Nanobody swaps against sporulation protein YqfC

The target is sporulation protein YqfC from Bacillota, possibly a single domain of it.

Target sequence: MSLRDFQRKFKKQISDFFEIPSDIMFDLPKIVLVGNLQVFIENHRGIVEYTTEKVRIKVGEGEVGISGANLLLRNIKTDEICVEGQIKSLTFLQSGEVW

Starting nanobody, numbered sequentially along the chain: QVQLVESGGGLVQAGGSLRLSCAASGSTDGILSMGWYRQAPGKQRELVAVIYIGGATDYADSVEGRSTISSDNAKNTVYLQLSSLKPEDTAVYYCNARKLVFEGGPRLQSYWGQGTQVTVSS

Co-folded model of the target and the binder:
């Protein structure tokens, strides 16, 4: 992406009211929490682990770990996912860490 | 409910290359990753490579730089390209798929193929 393209996209986001800036590196996850009930993740790279108490999702060069109860995976797509349930924590893990 | 059929194994000389194929059939909705494991005689089954929904890959250290996992979604097939083969790579190679299932509660269920023998001679 050229600098001009980035500047144009940033201006468009402002004029589109409250849309946040796009990931500069195109690898950053976009994570939206709706209370403690839903986590929406865009730009994920894969789902490493899933149980009803824990979800591990690859993002960029690391992982996002979600802990809770009654966790369900919703709207699974190649780059989007929703984790729904009783969410206790959301943790960013560096590549190679053991959770 | 997921059937995995491996092919492409065989006898190869050290320094050679092979491409393993794993064709998936049946109820493939909800597969979150596919990969390859191997088991040499007297050893435990170990990860070789995995590709996740979303495109990330992981490789075992022993094959890093000498292997590539890829998918062809039109053929429901995952490939493992092995190069610079060593006698230590001799093993039965198993395809694995991890699928989200709900019977007995929501979980990831592993499905395995029958395996394909790779033998690397010196």
């Amino acid at each position: 992406m050229s600098l001009r393209d980035f500047q144009r996209k940033f201006k468009k986001q402002i004029s589109d009211f409250f849309e946040i800036p796009s990931d500069i590196m195109f690898d950053l996850p976009k994570i939206v929490l709706v209370g403690n009930l839903q986590v929406f993740i865009e730009n994920h790279r894969g789902i490493v682990e899933y149980t009803t108490e824990k979800v591990r999702i690859k993002v960029g060069e690391g992982e996002v770990g979600i802990s809770g109860a009654n966790l369900l995976l919703r709207n699974i797509k190649t780059d989007e996912i929703c984790v729904e349930g009783q969410i206790k924590s959301l943790t960013f893990l560096q590549s190679g860490e053991v959770w | 409910q997921v059937q995995l059929v491996e092919s492409g194994g065989g006898l190869v000389q050290a320094g050679g290359s092979l491409r393993l194929s794993c064709a998936a059939s049946g109820s493939t909705d909800g597969i979150l990753s596919m990969g390859w494991y191997r088991q040499a005689p007297g050893k435990q089954r170990e990860l070789v490579a995995v590709i996740y929904i979303g495109g990330a890959t992981d490789y075992a250290d022993s094959v890093e730089g000498r292997s590539t996992i890829s998918s062809d979604n039109a053929k429901n097939t995952v490939y493992l390209q092995l190069s610079s083969l060593k006698p230590e790579d001799t093993a039965v190679y198993y395809c694995n798929a991890r699928k989200l299932v709900f019977e007995g509660g929501p979980r990831l269920q592993s499905y395995w193929g029958q395996g394909t023998q790779v033998t690397v001679s010196s």

All structures and binding outcomes here are computer predictions, untested by experiment.

1. Problem: Is P106G predicted to make this nanobody a better binder? Solution: No, a worse one. Pro106, in the binder's CDR3, rests against target Tyr50, Thr52 and Leu72, whereas glycine only grazes the first two. Losing the ring's nonpolar surface and rigidity probably costs something in this setting. The starting design remains the running best.

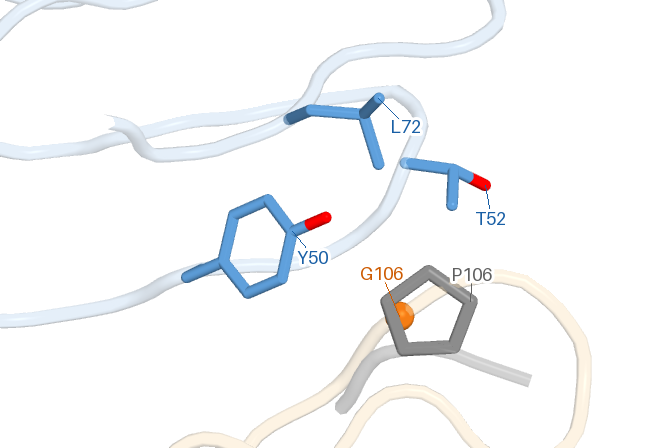
P106G beside target Tyr50, Thr52 and Leu72, with the old side chain gray, the new one orange and target residues blue. In every panel, a dashed line is a polar contact in that particular model; the text goes by what most predictions agree on, which may be fewer bonds.

2. Problem: Does L108Y leave predicted binding intact? Solution: No, it impairs binding severely. The binder's CDR3 Leu108 lies against target Glu49 and Tyr50, and the tyrosine mutant cannot be placed reliably. The larger ring may not fit there.

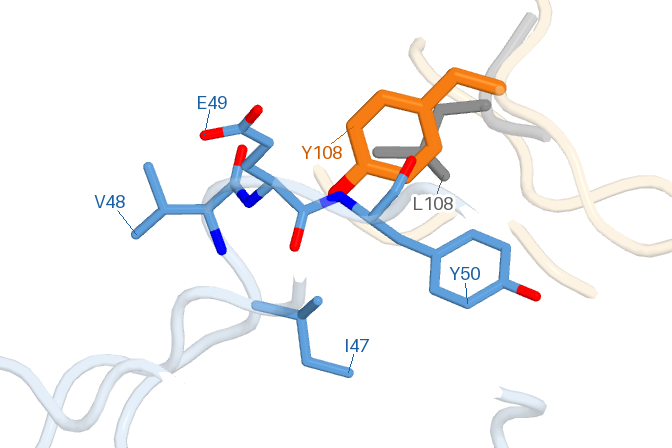
L108Y laid onto the earlier pose, with target Ile47, Val48, Glu49 and Tyr50.

3. Problem: Weaker or stronger in the model: the binder with F102G? Solution: Stronger, and it becomes the running best. Neither residue at this CDR3 position keeps steady contact with the target, but the pose shifts. Binder Glu103 and Gly104 gain backbone hydrogen bonds with target Arg74 and Leu73, respectively, while binder Pro106 loses its packing. Glycine's flexibility may let the loop settle differently.

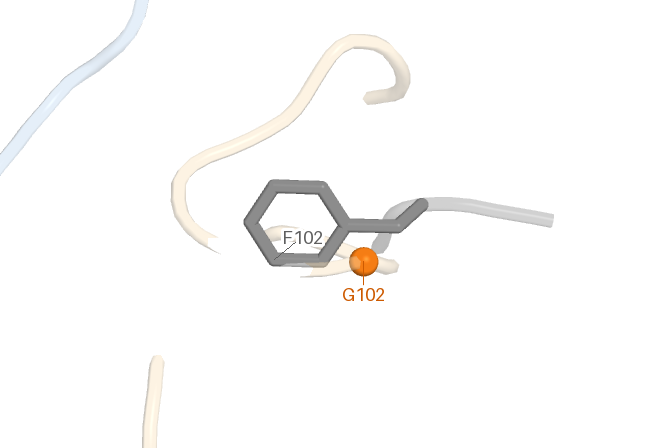
F102G, with no target residue close enough to draw.

4. Problem: Is the I53L/R98K/G104S mutant predicted to bind the target more strongly? Solution: No, it appears to bind more weakly. In the binder's CDR2, Leu53 touches target Lys77 as well as Thr78. In CDR3, however, Lys98 loses arginine's hydrogen bonds to the backbone of target Ile47 and Val48, and Ser104 loses glycine's bond to target Leu73. As the pose shifts, binder Glu103 releases target Arg74, though binder Pro106 regains some packing. The lost bonds may explain the decline, but no swap can be singled out.

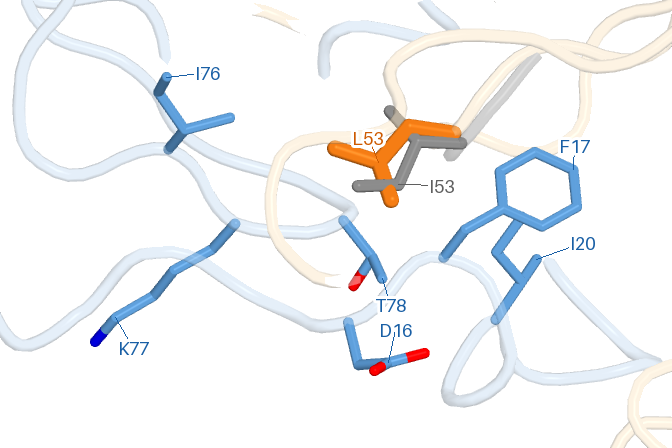
I53L with the old binder laid onto the new pose, near target residues including Ile76, Lys77 and Thr78.

5. Problem: Would L100Y be expected to disrupt binding to the target? Solution: No, it enhances binding and joins F102G in the running best. The binder's CDR3 Tyr100 keeps leucine's contacts with target Tyr50 and Leu73, reaches Ile76 and hydrogen-bonds to the Leu73 backbone. A ring with a polar tip seems to suit this nonpolar patch and its accessible backbone. Elsewhere, binder Glu103 and Gly104 give up their hydrogen bonds, and binder Pro106 returns to target Tyr50 and Leu72.

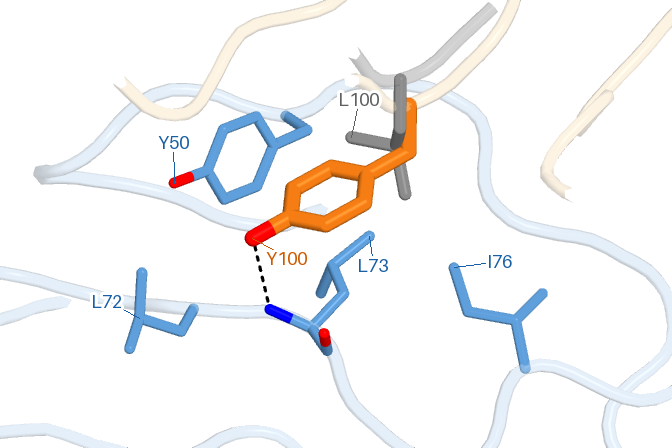
L100Y with target Tyr50, Leu72, Leu73 and Ile76.

6. Problem: Does G54W make this a better binder in the prediction? Solution: No, a far worse one. The binder's CDR2 Gly54 forms a backbone-to-backbone hydrogen bond with target Arg45, and tryptophan leaves the binding arrangement uncertain. Such a close approach probably needs glycine's small size or its backbone freedom.

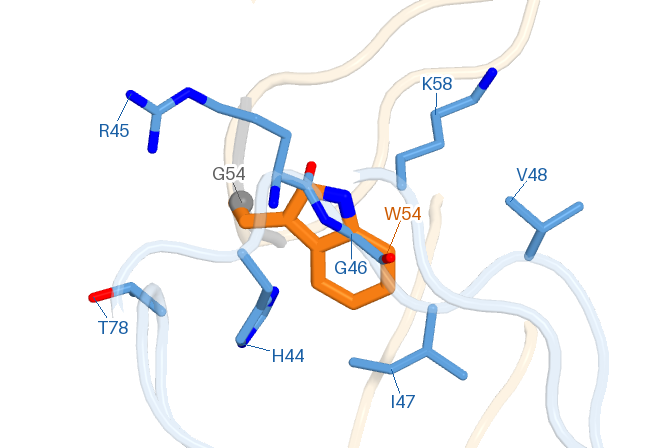
G54W laid onto the earlier pose, with target residues including His44, Arg45 and Gly46.

7. Problem: Does G30N/P106G/Q109E leave modelled binding intact? Solution: Yes, and it improves it, so all three swaps enter the running best. The binder's CDR1 Asn30 contacts target Ile76, which glycine did not steadily do. In CDR3, Gly106 only brushes target Tyr50, Thr52 and Leu72, and position 109 still has no lasting contact. Asn30 may help, but the credit belongs to the set. P106G alone was unfavorable in the starting design, so its cost is either offset here or dependent on context.

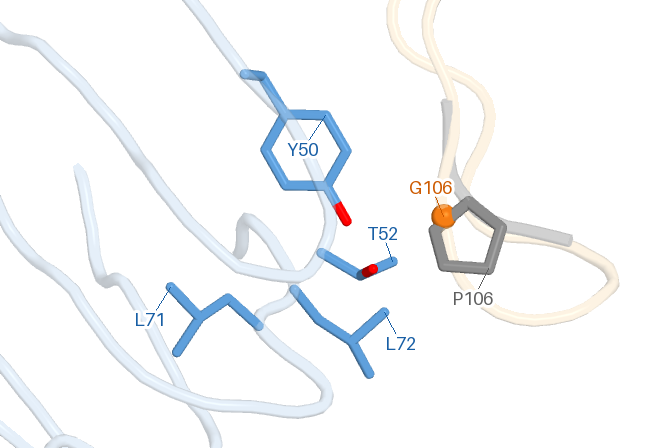
P106G with target Tyr50, Thr52, Leu71 and Leu72.

8. Problem: Is the binder with Y52L/Y100S/L108M predicted to be weaker or stronger? Solution: Much weaker, with no dependable pose. In the running best, the binder's CDR2 Tyr52 covers target Gly46, Ile47, Val48 and Lys58, its Tyr100 supplies packing and a hydrogen bond, and its Leu108 meets target Tyr50. Removing two aromatic rings plausibly strips away too much surface, though the three effects cannot be separated.

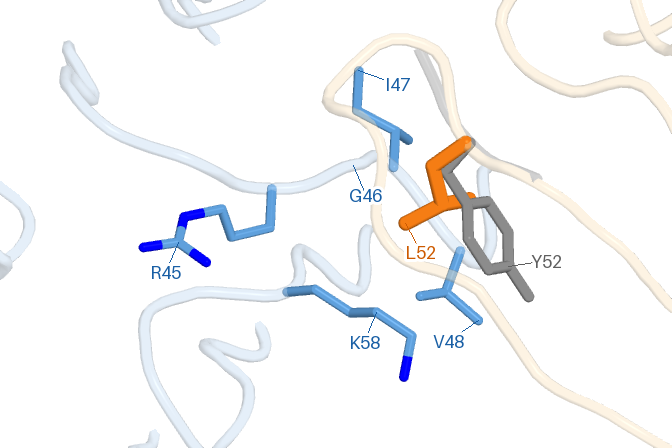
Y52L laid onto the earlier pose, with target Arg45, Gly46, Ile47, Val48 and Lys58.

9. Problem: Is the I53W mutant predicted to bind the target more strongly? Solution: No, it appears to bind more weakly. The binder's Ile53 nestles against target Lys77 and Thr78, while tryptophan only skims these and Ile76. A compact side chain seems to fit this target loop better than a broad ring.

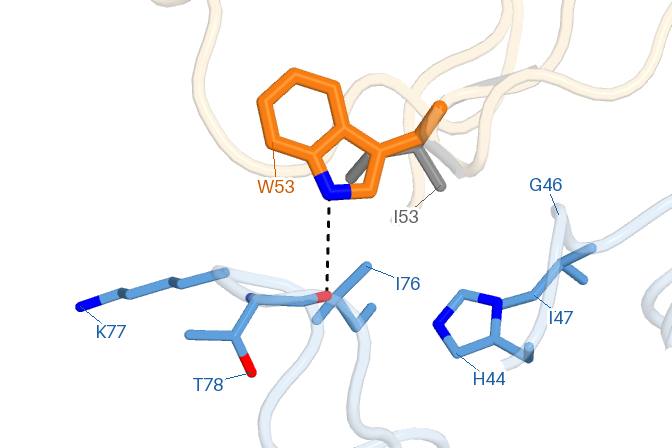
I53W with target residues including Ile76, Lys77 and Thr78.

10. Problem: Would G106M disrupt predicted binding to the target? Solution: Yes, severely. The binder's Gly106 sits lightly by target Tyr50, Thr52 and Leu72, and with methionine no trustworthy complex emerges. Proline packed here earlier, so the difficulty may be methionine's length or its effect on loop shape.

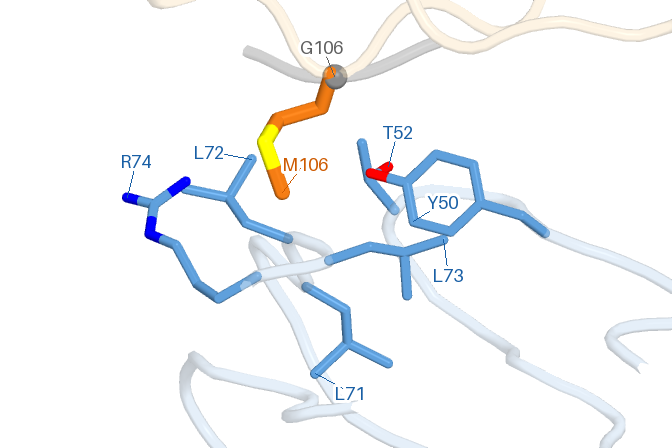
G106M laid onto the earlier pose, with target residues including Tyr50, Thr52 and Leu72.

11. Problem: Is L32W expected to make this a better binder? Solution: No, a far worse one. The binder's CDR1 Leu32 makes hydrophobic contact with target Ile47 and Ile76, whereas the tryptophan mutant has no well-defined position on the target. The indole is nonpolar enough but probably too bulky.

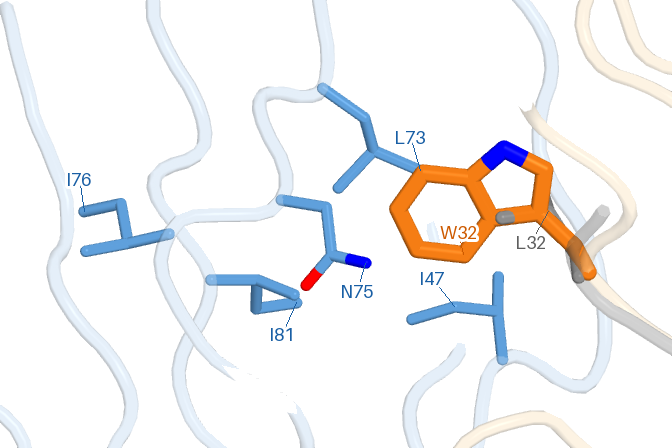
L32W with target residues including Ile47, Leu73 and Ile76.

12. Problem: Does L108V leave computed binding intact? Solution: Yes, essentially untouched. Like leucine, the binder's Val108 leans on target Tyr50. A smaller aliphatic group apparently suffices where tyrosine fared badly. The running best keeps Leu108.

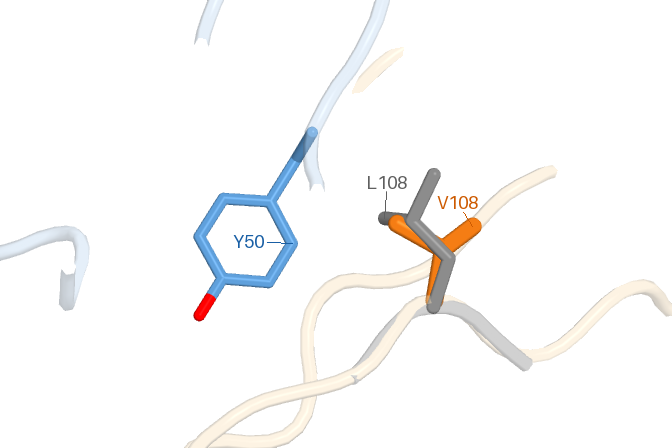
L108V with target Tyr50.

13. Problem: Weaker or stronger, as modelled: the binder with G105S? Solution: Neither. The binder's CDR3 Gly105 has only glancing contact with target Tyr50, Thr52 and Leu72, and serine grazes the last two. A small polar group seems to matter little here, and the swap is not kept.

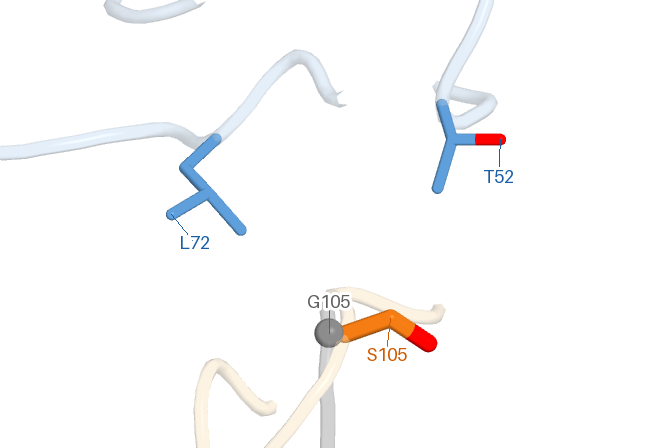
G105S with target Thr52 and Leu72.

14. Problem: Is the L32F/D58N/G105S mutant predicted to bind the target more strongly? Solution: No, it appears to bind far more weakly, and its placement is unreliable. Phe32 puts a ring where the binder's leucine met target Ile47 and Ile76. In the binder's CDR2, Asn58 lacks the charge for Asp58's salt bridge with target Lys58. Since G105S alone was neutral, suspicion falls on the other two swaps, separately or together.

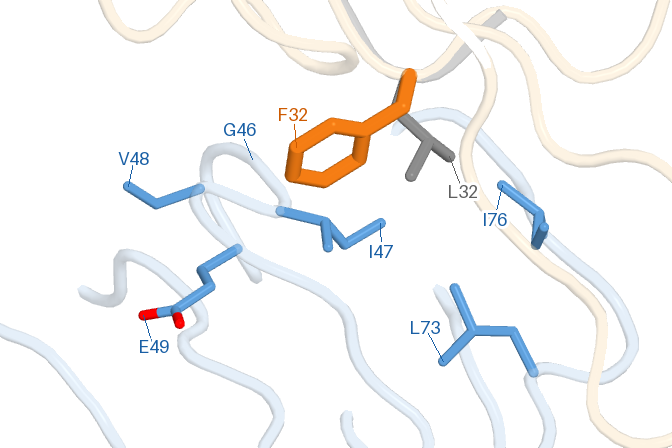
L32F laid onto the earlier pose, with target residues including Ile47, Leu73 and Ile76.

15. Problem: Would Y52F be expected to disrupt binding to the target? Solution: No, binding looks undisturbed. The binder's Phe52 retains tyrosine's contacts with target Gly46, Ile47, Val48 and Lys58, suggesting that the ring does the work and the hydroxyl is dispensable. Tyr52 stays in the running best.

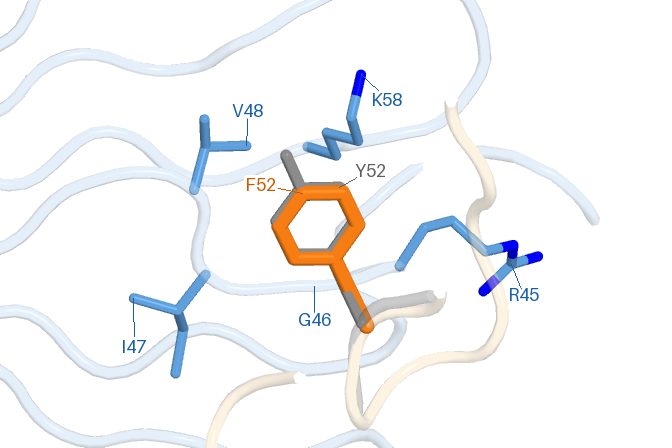
Y52F with target Arg45, Gly46, Ile47, Val48 and Lys58.

16. Problem: Is L32D predicted to make this a better binder? Solution: No, a far worse one, for which no convincing pose is found. Aspartate replaces the binder's hydrophobic contact with target Ile47 and Ile76 with a charge that is probably costly to bury. Together with the tryptophan result, this suggests that both size and polarity matter here.

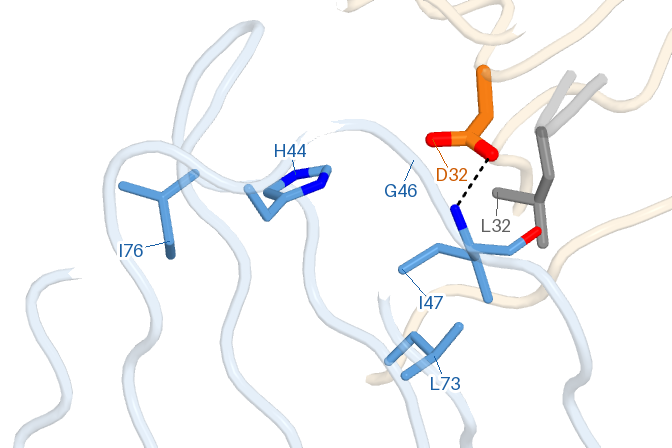
L32D laid onto the earlier pose, with target residues including Ile47, Leu73 and Ile76.

The best design overall carries G30N/L100Y/F102G/P106G/Q109E. It has a confidently modelled interface and is predicted to bind far better than the starting nanobody.

Final sequence: QVQLVESGGGLVQAGGSLRLSCAASGSTDNILSMGWYRQAPGKQRELVAVIYIGGATDYADSVEGRSTISSDNAKNTVYLQLSSLKPEDTAVYYCNARKYVGEGGGRLESYWGQGTQVTVSS

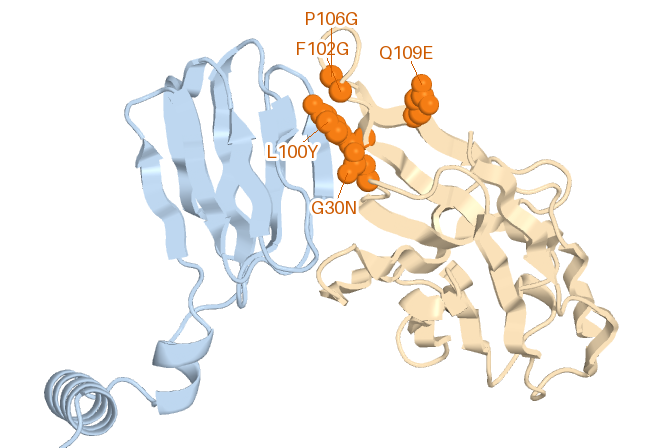
The final complex, with the target pale blue, the binder pale orange and the side chains that differ from the start as orange spheres.

Against this target, the predictions favor closely fitted nonpolar side chains supported by backbone hydrogen bonds. Target Ile47 and Ile76 suit leucine at binder position 32, with binder Asn30 also touching Ile76. The target's Gly46 to Val48 stretch accepts either tyrosine or phenylalanine at binder position 52, and its Lys77 and Thr78 suit a compact isoleucine at 53. Binder Gly54, Gly55 and Ala56 bond to the target's Arg45 backbone, and binder Asp58 pairs with target Lys58, although that charge is never tested alone.

In the binder's CDR3, the predictions favor tyrosine at 100 to span target Tyr50, Leu73 and Ile76, glycine over phenylalanine at 102, and leucine or valine at 108 against target Tyr50. They disfavor tryptophan at binder positions 32, 53 and 54, aspartate at 32, methionine at 106 and tyrosine at 108.